Biochemist: The target is a DUF4248 domain-containing protein from Porphyromonadaceae, a family whose name marks a domain of unknown function, and our sequence may be only one domain of it. The binder is an antibody Fv, a paired VH and VL.
Target sequence: MRTMKTPTQASCEVPPLEFRAYAVKELATLYFPHCEPGYAGRCLRRLIRRDPELLRQLQERGYRTRAHYLPPVAVQVLLEHLGTPQDFYEILRKS
Starting VH and VL sequences: VH: QVQLKESGPGLVAPSQSLSITCTVSGLDLNIIALNWVRQPPGKGLEWLGMIGPFGDTDYNSTLKSRLSISKDNSKSQIFLKMNSLQTIDDARYYCVRLHGNHGTAAYWGQGTLVTVSA VL: QAVVTQESALTTSPGETVTLTCRSSTGAVTTSNYANWVQEKPDHLFTGLIGATSNRNPGVPARFSGSLIGDKAALTITGAQTEDEAIYFCALYYSDVWVFGGGTKLTVL

Computed backbone of the complex, before any changes:
Amino acid sequence: MRTMKTPTQASCEVPPLEFRAYAVKELATLYFPHCEPGYAGRCLRRLIRRDPELLRQLQERGYRTRAHYLPPVAVQVLLEHLGTPQDFYEILRKS
Amino acid sequence: QVQLKESGPGLVAPSQSLSITCTVSGLDLNIIALNWVRQPPGKGLEWLGMIGPFGDTDYNSTLKSRLSISKDNSKSQIFLKMNSLQTIDDARYYCVRLHGNHGTAAYWGQGTLVTVSA
Amino acid sequence: QAVVTQESALTTSPGETVTLTCRSSTGAVTTSNYANWVQEKPDHLFTGLIGATSNRNPGVPARFSGSLIGDKAALTITGAQTEDEAIYFCALYYSDVWVFGGGTKLTVL
């Protein structure tokens, strides 16, 4: 069944996360694909900072405040907490 | 269909404030960032600032003390306020989406002309 | 403050290939500058052509392409047409700000 929404601008194909290290900027642009990269980076760091359980789990896997990269196991934690970038994008779009 | 439509006062007296509204359709302000750009008569483009989905802003450093960008997601509008206008602020003011990643484009409004009467 | 520099004017002929460039005062232009190209036609009609260095906007003719050439961003028009006579601006992103170039007036004779 087709929706009444215009599908054009709100849809974004975001690649799935791989099991590898990622730059924080790289992850930010995947989670906030419609924003300039500097803004995206600030948004992702804010999400981490404002979620104590996420921050704790990331720190256990080597994340430090202002880190430029997340190791693969920390990326997995992010995936479990936020969902895939595509899942997260769909949640924001629907808010 | 993406549309960005600017609405402003036309004429502004020197030393007064400018307020411009951009009404957005076809884009979701909960997920995108938008920019303000101006073009003085016969001159090039000058980036003024931007606002993102969560309301955080970035500004042109030379104009920052006079600029304020805000939005109302429920009305699908972003706003530009500029204080202490002078004739050097004569320009056409545009609401713009830049970046163009993932198949989305730079979209430009038609702009609204602002003249600071001497 | 970064300065973005473009050719002030270029002339081409219908059917020719022309390349416009966009140079950064801070060094080589990379994909991290998310180069945007926009076309201005009379009267103050702005059309986005290219975003993020090479992503062509929907509806933009295939003769327009964006790339990095050497240390610069480039807009190439392959087989220029008379309606391509316009002013072309580039914009480069620097961490949290955009900077526009001065614009290139393209004449198609």
């Amino acid at each position: 069944m087709r929706t009444m929404k215009t599908p054009t601008q709100a849809s974004c194909e975001v690649p799935p996360l791989e099991f590898r290290a990622y730059a924080v900027k790289e992850l930010a642009t995947l989670y906030f694909p419609h924003c300039e990269p500097g803004y995206a980076g600030r948004c992702l760091r804010r999400l981490i900072r404002r979620d104590p359980e996420l921050l704790r789990q990331l720190q256990e896997r080597g994340y430090r405040t202002r880190a430029h990269y997340l190791p693969p196991v920390a990326v997995q934690v992010l995936l479990e907490h936020l969902g895939t970038p595509q899942d997260f994008y769909e949640i924001l779009r629907k808010s | 269909q993406v549309q960005l439509k600017e609405s402003g006062p036309g004429l502004v007296a020197p030393s007064q404030s400018l307020s411009i509204t951009c009404t957005v359709s076809g884009l979701d302000l909960n997920i995108i960032a938008l920019n303000w750009v101006r073009q003085p008569p016969g001159k090039g483009l000058e980036w003024l600032g931007m606002i993102g989905p969560f309301g955080d802003t970035d500004y042109n450093s030379t104009l920052k003390s006079r600029l304020s960008i805000s939005k109302d997601n429920s009305k699908s509008q972003i706003f530009l306020k500029m204080n202490s206008l002078q004739t050097i602020d004569d320009a056409r003011y545009y609401c713009v989406r830049l970046h163009g990643n993932h198949g989305t484009a730079a979209y430009w409004g038609q702009g609204t002309l602002v003249t600071v009467s001497a | 403050q970064a300065v973005v520099t473009q050719e002030s004017a270029l002339t081409t002929s219908p059917g020719e290939t022309v390349t416009l460039t966009c140079r950064s005062s801070t060094g080589a232009v990379t994909t991290s500058n998310y180069a945007n190209w926009v076309q201005e036609k009379p009267d103050h009609l702005f059309t986005g052509l290219i975003g993020a260095t090479s992503n062509r906007n929907p509806g933009v003719p295939a003769r327009f392409s964006g790339s990095l050439i050497g240390d610069k961003a480039a807009l190439t028009i392959t087989g220029a047409q008379t309606e391509d006579e316009a002013i072309y601006f580039c914009a480069l992103y620097y961490s949290d700000v955009w900077v526009f170039g001065g614009g290139t007036k393209l004449t198609v004779l």
Residues are counted straight along each chain. What does the site look like?

Structural biologist: It is a mixed surface. Helices supply Pro37, Tyr39, Cys43, Tyr89 and Leu92, alongside the basic residues Lys25, Arg42, Arg46 and Arg93. Loops add Gln9, Phe32, Pro33, His34, Cys35 and Glu36. In the starting model, VH covers most of this. Its Asp56 and Asp58 form salt bridges with target Arg46 and Arg42, and its Phe54 packs on target Phe32 and Cys43. VL adds Tyr34, Tyr93 and Trp98 around target Glu36 and Pro37. Every structure and every binding effect we discuss is a model's plausible estimate; none has been measured.

Biochemist: Consider two VH replacements made together on the starting design: isoleucine 32 to asparagine in CDR-H1, and histidine 99 to tyrosine in CDR-H3. What happens?

Structural biologist: Predicted binding is greatly improved, and this becomes the best design so far. Ile32 only packs on target His34; Asn32 keeps that contact and adds a hydrogen bond to target Gln9. His99 makes only marginal contact, whereas Tyr99 packs on target Cys35, Glu36 and Pro37. Nearby, VH Asn101 also gains contact with target His34. The larger aromatic ring probably fills space that histidine leaves open, but the pair can't be separated here.

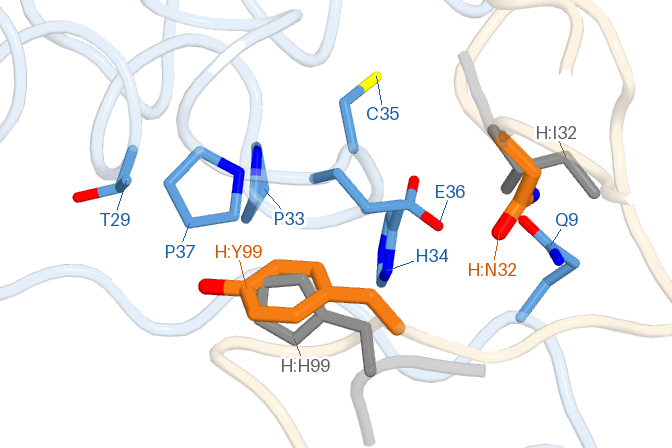
Close-up of VH isoleucine 32 to asparagine and histidine 99 to tyrosine, old side chains gray, new ones orange, and target residues including Gln9, His34, Cys35, Glu36 and Pro37 blue. Here and below, any dashes link polar atoms that lie close in one sampled model; the text counts only contacts that most of the models share.

Biochemist: Now change that same VH position again, tyrosine 99 to lysine, on the best design so far.

Structural biologist: This design is predicted to bind far worse, so Tyr99 stays. Lys99 has no lasting contact with the target, and the packing on target Cys35, Glu36 and Pro37 disappears. VH Asn101 changes partners too, giving up its backbone hydrogen bonds to target Pro33 and His34 while its side chain bonds to the backbone of target Thr29. A likely reason is that a flexible, charged chain cannot replace the broad packing of an aromatic ring.

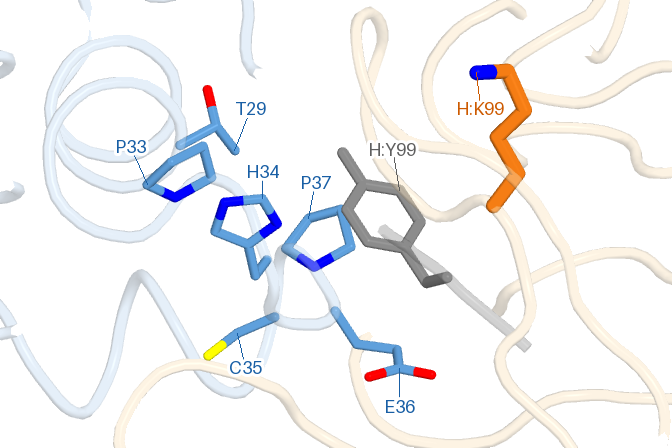
Close-up of VH tyrosine 99 to lysine, with target Thr29, Pro33, His34, Cys35, Glu36 and Pro37.

Biochemist: What about filling in two VH glycines at once: glycine 52 to leucine in CDR-H2 and glycine 100 to glutamine in CDR-H3?

Structural biologist: Together they are expected to hurt badly, and the best design so far is unchanged. Gly52 sits beside target Tyr39, and Gly100 beside target Pro33 and His34, each touching only lightly. With both replaced, the model no longer settles on a believable placement, so there are no new contacts to interpret. Added bulk in tight places may be the problem, though neither glycine is tested alone.

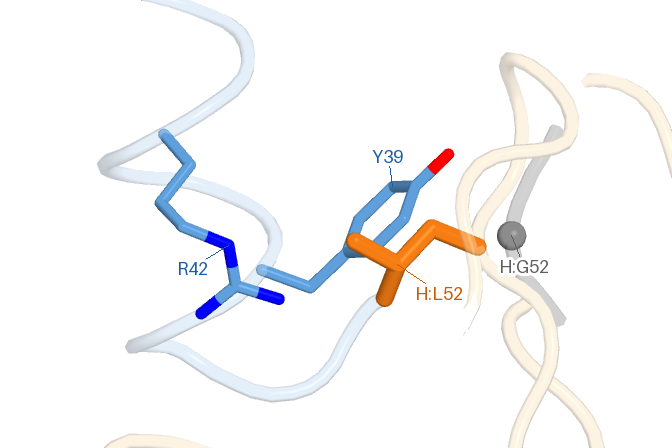
Close-up of VH glycine 52 to leucine, the variant laid onto the earlier design's pose, with target Tyr39 and Arg42.

Biochemist: In CDR-H2, how does VH proline 53 to isoleucine fare?

Structural biologist: It is predicted to bind better, and it becomes the best design so far. Pro53 packs on target Cys35 and Tyr39. Ile53 packs on target Phe32 and Cys35 instead, and its backbone hydrogen-bonds to target Tyr39. VH Asp56 also gains a hydrogen bond to target Tyr39. Two other bonds vanish, from VH Asn32 to target Gln9 and from VH Arg97 to target His34. The gain plausibly comes from a greasy side chain meeting the greasy ring of target Phe32.

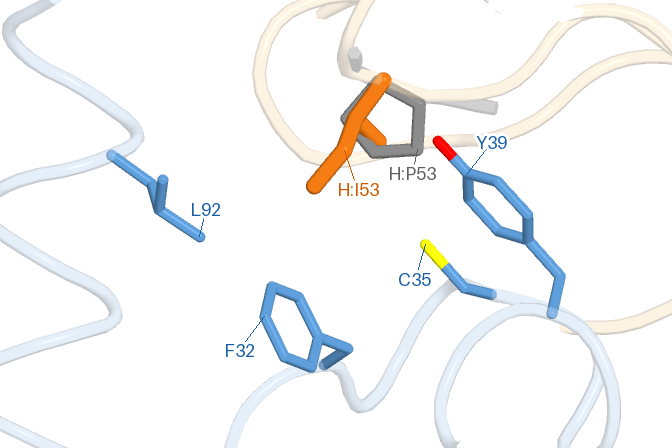
Close-up of VH proline 53 to isoleucine, with target Phe32, Cys35, Tyr39 and Leu92.

Biochemist: Moving to the light chain, what does aspartate 96 to threonine in CDR-L3 do?

Structural biologist: Predicted binding is essentially unchanged, and the design isn't carried forward. VL Asp96 only grazes target Arg42, and Thr96 does the same. Opposite charges might look valuable here, but the aspartate forms no salt bridge in the model, so there is little to lose.

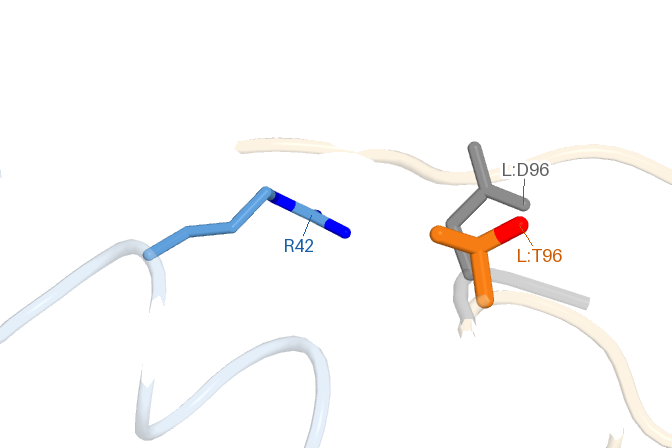
Close-up of VL aspartate 96 to threonine, with target Arg42.

Biochemist: And VL proline 58 to arginine, in CDR-L2?

Structural biologist: That leaves predicted binding about where it was, so the best design so far stands. Neither Pro58 nor Arg58 holds a lasting contact with the target. The position seems to lie outside the working interface, which would explain why even a large change in size and charge has little effect.

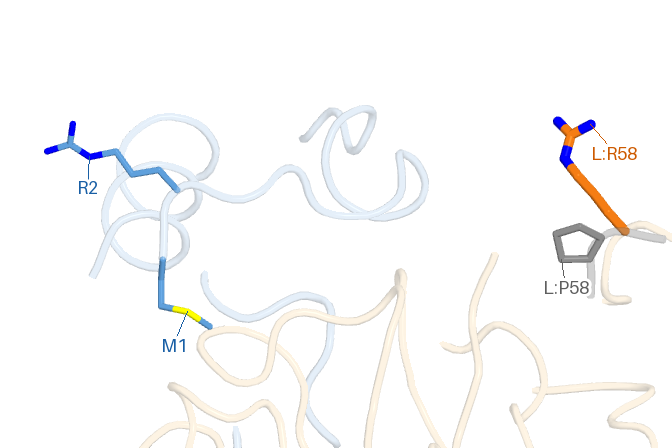
Close-up of VL proline 58 to arginine, with target Met1 and Arg2.

Biochemist: Back in CDR-H2, suppose VH phenylalanine 54 becomes arginine.

Structural biologist: The replacement is expected to hurt severely, so Phe54 is kept. Phe54 packs on target Phe32, Cys43 and Leu92, and its backbone hydrogen-bonds to target Tyr39. With Arg54, the model finds no placement it can trust. The probable reason is that a positive charge takes the place of a greasy ring, close to target Arg42 and Arg46, which are positive themselves.

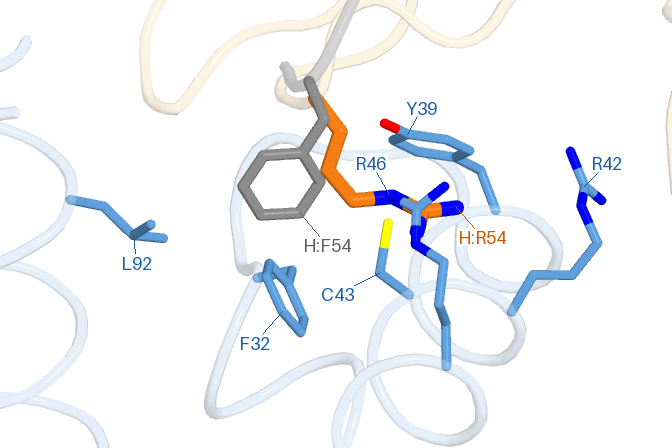
Close-up of VH phenylalanine 54 to arginine, the variant laid onto the earlier design's pose, with target Phe32, Tyr39, Arg42, Cys43, Arg46 and Leu92.

Biochemist: Next is a VH pair, glycine 26 to serine in CDR-H1 and histidine 102 to isoleucine in CDR-H3.

Structural biologist: No real change in predicted binding, and the pair is not adopted. Ser26 brushes target Pro7, Thr8 and Gln9, where Gly26 makes no steady contact. Ile102 keeps the backbone hydrogen bond to target Pro33 that His102 makes, and adds packing on target Val14 and Pro33. VH Asn32 also regains its bond to target Gln9. The contacts do not explain why these additions bring no predicted benefit.

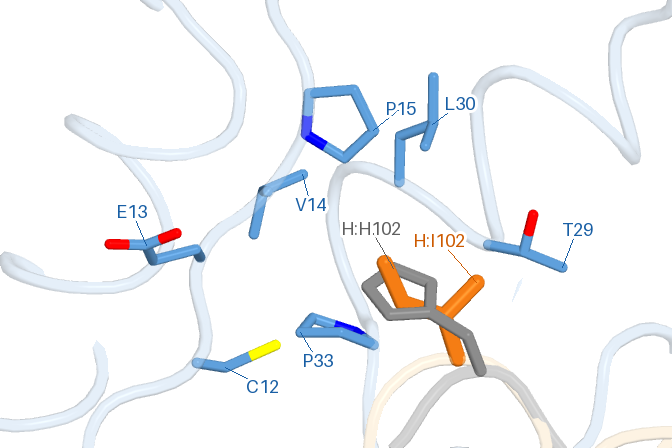
Close-up of VH histidine 102 to isoleucine, with target Cys12, Glu13, Val14, Pro15, Thr29, Leu30 and Pro33.

Biochemist: Here is one replacement in each chain: VH tyrosine 99 to serine and VL tyrosine 34 to phenylalanine.

Structural biologist: The combination is predicted to bind worse, and the best design so far remains. VL Phe34 still packs on target Pro37, just as Tyr34 does. VH Ser99 keeps no steady contact, so the packing on target Cys35, Glu36 and Pro37 is gone. VH Asn101 again trades backbone bonds for side-chain bonds, now to the backbone of target Thr29 and Pro33. Serine is probably too small to fill tyrosine's place, though the paired change leaves some doubt.

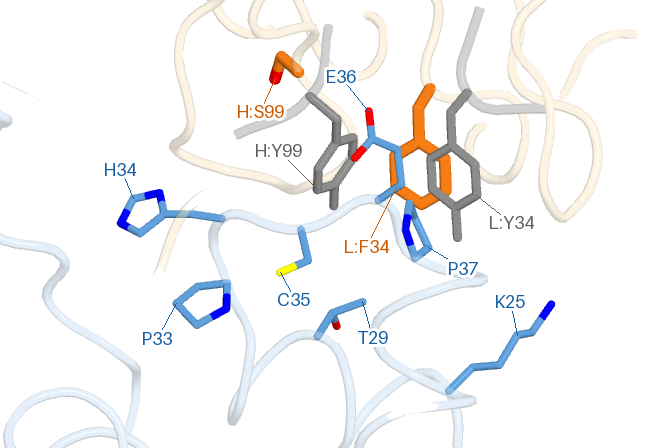
Close-up of VH tyrosine 99 to serine and VL tyrosine 34 to phenylalanine, with target Lys25, Thr29, Pro33, His34, Cys35, Glu36 and Pro37.

Biochemist: What if two histidines enter VH, replacing aspartate 56 in CDR-H2 and leucine 98 in CDR-H3?

Structural biologist: Predicted binding is greatly reduced, and neither is kept. Asp56 packs on and hydrogen-bonds to target Tyr39, and forms a salt bridge with target Arg46. In the new model the antibody sits differently, with His56 against target Gln76 instead. Leu98 lies close to target Glu36 with little contact, and His98 has none that lasts. Losing the negative charge opposite target Arg46 is a likely contributor, but the two replacements can't be told apart.

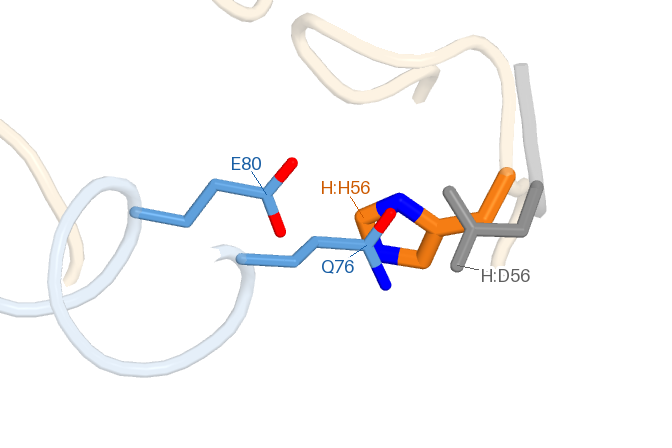
Close-up of VH aspartate 56 to histidine, the old binder laid onto the new pose, with target Gln76 and Glu80.

Biochemist: Now a small trim in CDR-H1: VH isoleucine 31 to valine.

Structural biologist: This one is expected to help, and it becomes the best design so far. Ile31 packs on target His34, Tyr89, Leu92 and Arg93. Val31 gives up only His34. Around it, VH Asp28 and Asn30 now pack on target Arg93, and VH Asn32 bonds to target Gln9 again. Perhaps the slightly smaller side chain lets its neighbors come closer while staying greasy enough for target Leu92.

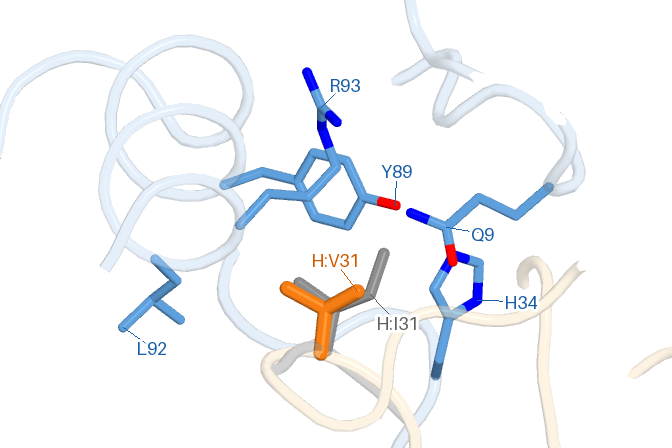
Close-up of VH isoleucine 31 to valine, with target Gln9, His34, Tyr89, Leu92 and Arg93.

Biochemist: Two VH positions come up again together: asparagine 32 to isoleucine and tyrosine 99 to histidine.

Structural biologist: Both restore the starting residues, and the design is predicted to bind worse, so it is set aside. Ile32 still packs on target His34 but has no bond to target Gln9. His99 loses steady contact with target Cys35, Glu36 and Pro37, and VH Asn101 loses its backbone bonds to target Pro33 and His34. Histidine's smaller ring apparently doesn't replace tyrosine's packing, but the share owed to each position stays open.

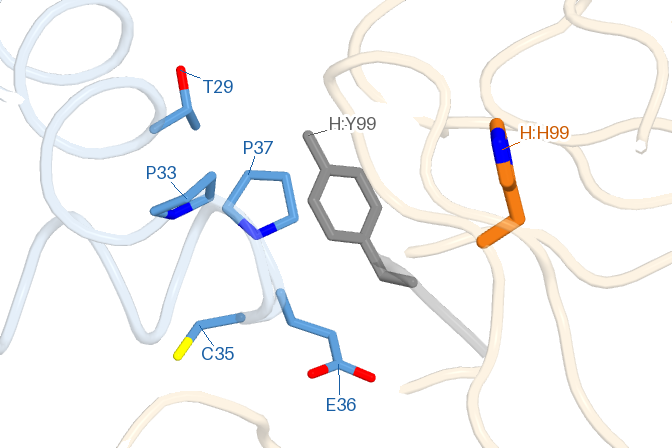
Close-up of VH tyrosine 99 to histidine, with target Thr29, Pro33, Cys35, Glu36 and Pro37.

Biochemist: How does VH aspartate 28 to threonine, in CDR-H1, compare?

Structural biologist: Predicted binding stays level, so Asp28 remains. Thr28 still packs on target Arg93 but loses the backbone hydrogen bond to target Gln9, and the bond from VH Asn32 to Gln9 goes as well. VH Phe54 shifts some packing from target Leu92 to Arg46. Apparently the Gln9 bonds contribute little by themselves, and Asp28 forms no salt bridge here whose loss would matter.

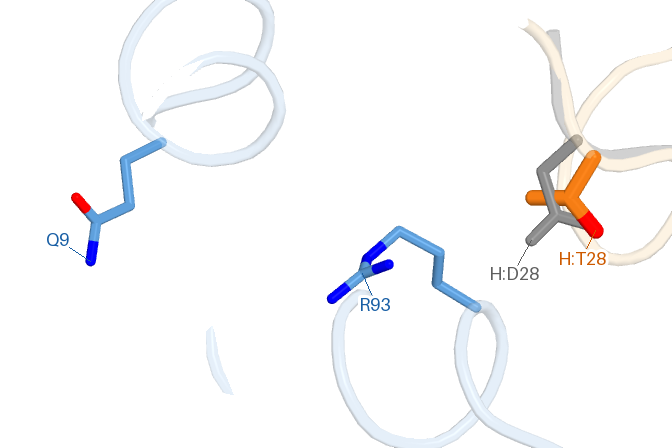
Close-up of VH aspartate 28 to threonine, with target Gln9 and Arg93.

Biochemist: And a much larger residue at VH position 31, valine to tyrosine?

Structural biologist: It is predicted to bind worse, so Val31 stays. Tyr31 does gain hydrogen bonds, to target Ser95 and the backbone of target Leu92, while packing on Leu92 and Arg93. But contact with target Tyr89 is lost, and so are the contacts of VH Asp28 and Asn30 with target Arg93. The bulky ring probably crowds out those neighbors, and the new bonds do not make up for it in the prediction.

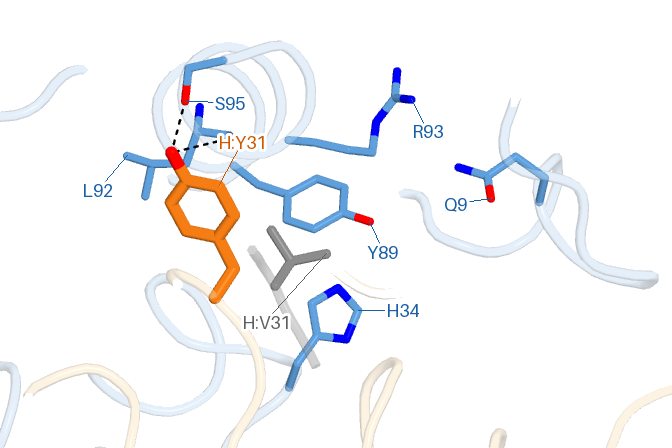
Close-up of VH valine 31 to tyrosine, with target Gln9, His34, Tyr89, Leu92, Arg93 and Ser95.

Biochemist: In CDR-L3, take VL tyrosine 93 to leucine.

Structural biologist: Predicted binding is about the same, and the best design so far is retained. Tyr93 packs on target Glu36 and Gly38 and hydrogen-bonds to the backbone of target Tyr39. Leu93 keeps only the packing on Glu36. On the VH side, Asp28 gains a salt bridge with target Arg93, which may offset part of the loss.

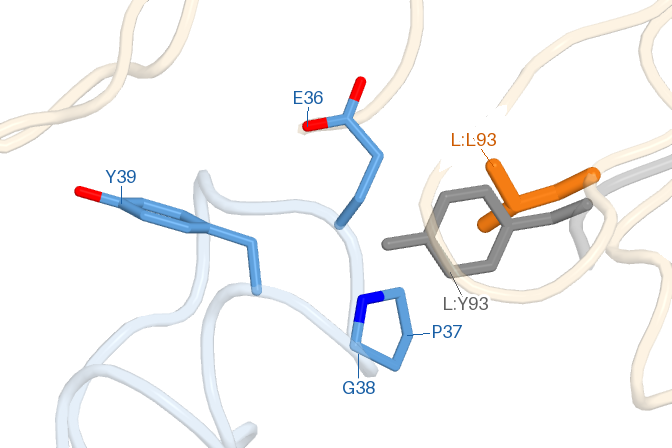
Close-up of VL tyrosine 93 to leucine, with target Glu36, Pro37, Gly38 and Tyr39.

Biochemist: Then combine that VL replacement, tyrosine 93 to leucine, with VH arginine 97 to serine in CDR-H3.

Structural biologist: The double replacement is expected to hurt, and it is not carried forward. Since the VL change alone makes little difference, suspicion falls on losing VH Arg97, or on the combination. Yet Arg97 touches target His34 only lightly, so its direct contacts don't explain the drop. The antibody shifts, and VH Ala33 and Asn35 lose their contacts with target His34, Cys35 and Glu36. Arg97 may help hold the loops in place.

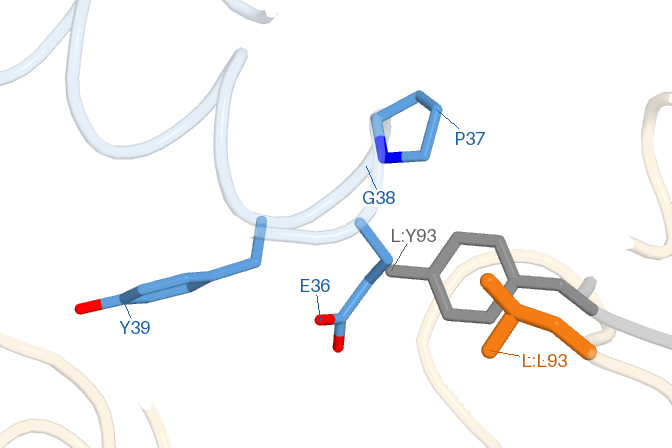
Close-up of VL tyrosine 93 to leucine in the double replacement, with target Glu36, Pro37, Gly38 and Tyr39.

Biochemist: Which design stands as the overall best?

Structural biologist: The one carrying four VH replacements: isoleucine 31 to valine, isoleucine 32 to asparagine, proline 53 to isoleucine and histidine 99 to tyrosine. It is predicted to bind far better than the start, and its modelled interface is confident. Whether it really binds is unknown.
Final VH and VL sequences: VH: QVQLKESGPGLVAPSQSLSITCTVSGLDLNVNALNWVRQPPGKGLEWLGMIGIFGDTDYNSTLKSRLSISKDNSKSQIFLKMNSLQTIDDARYYCVRLYGNHGTAAYWGQGTLVTVSA VL: QAVVTQESALTTSPGETVTLTCRSSTGAVTTSNYANWVQEKPDHLFTGLIGATSNRNPGVPARFSGSLIGDKAALTITGAQTEDEAIYFCALYYSDVWVFGGGTKLTVL

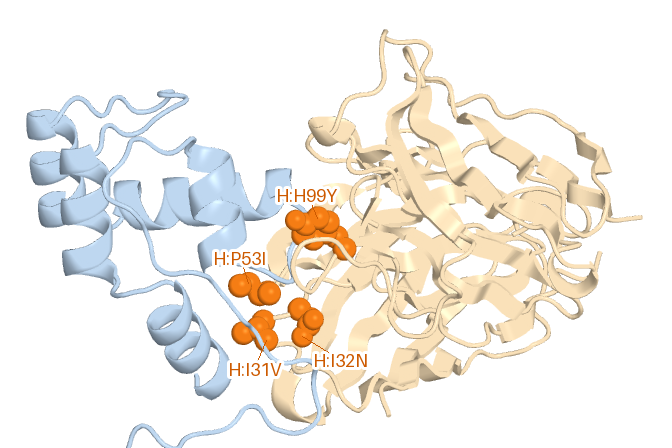
The whole final complex, target pale blue and binder pale orange, with the side chains that differ from the start as orange spheres.

Biochemist: So what does this target want from a binder?

Structural biologist: The predictions favor a VH-led interface. Position 99 wants a tyrosine against target Cys35, Glu36 and Pro37; lysine, serine and histidine all lose that packing, though only lysine is tested alone. Position 54 wants a greasy aromatic near target Phe32, Cys43 and Leu92, and arginine is a poor choice there. Position 53 suits isoleucine better than proline. Position 31 favors a compact greasy residue, with valine ahead of isoleucine and tyrosine.

Keeping an acid at position 56, facing target Arg46, looks sensible, as does keeping Gly52 and Gly100, but those lessons come from paired replacements. Asn32 is likewise never separated from changes at position 99. Arg97 seems worth keeping for reasons its contacts don't show. More freedom appears at VH Asp28 and at VL Pro58, Tyr93 and Asp96, where the replacements tried change little. Above all, avoid trading greasy packing for charge, or counting a new hydrogen bond as a gain when it costs the contacts around it.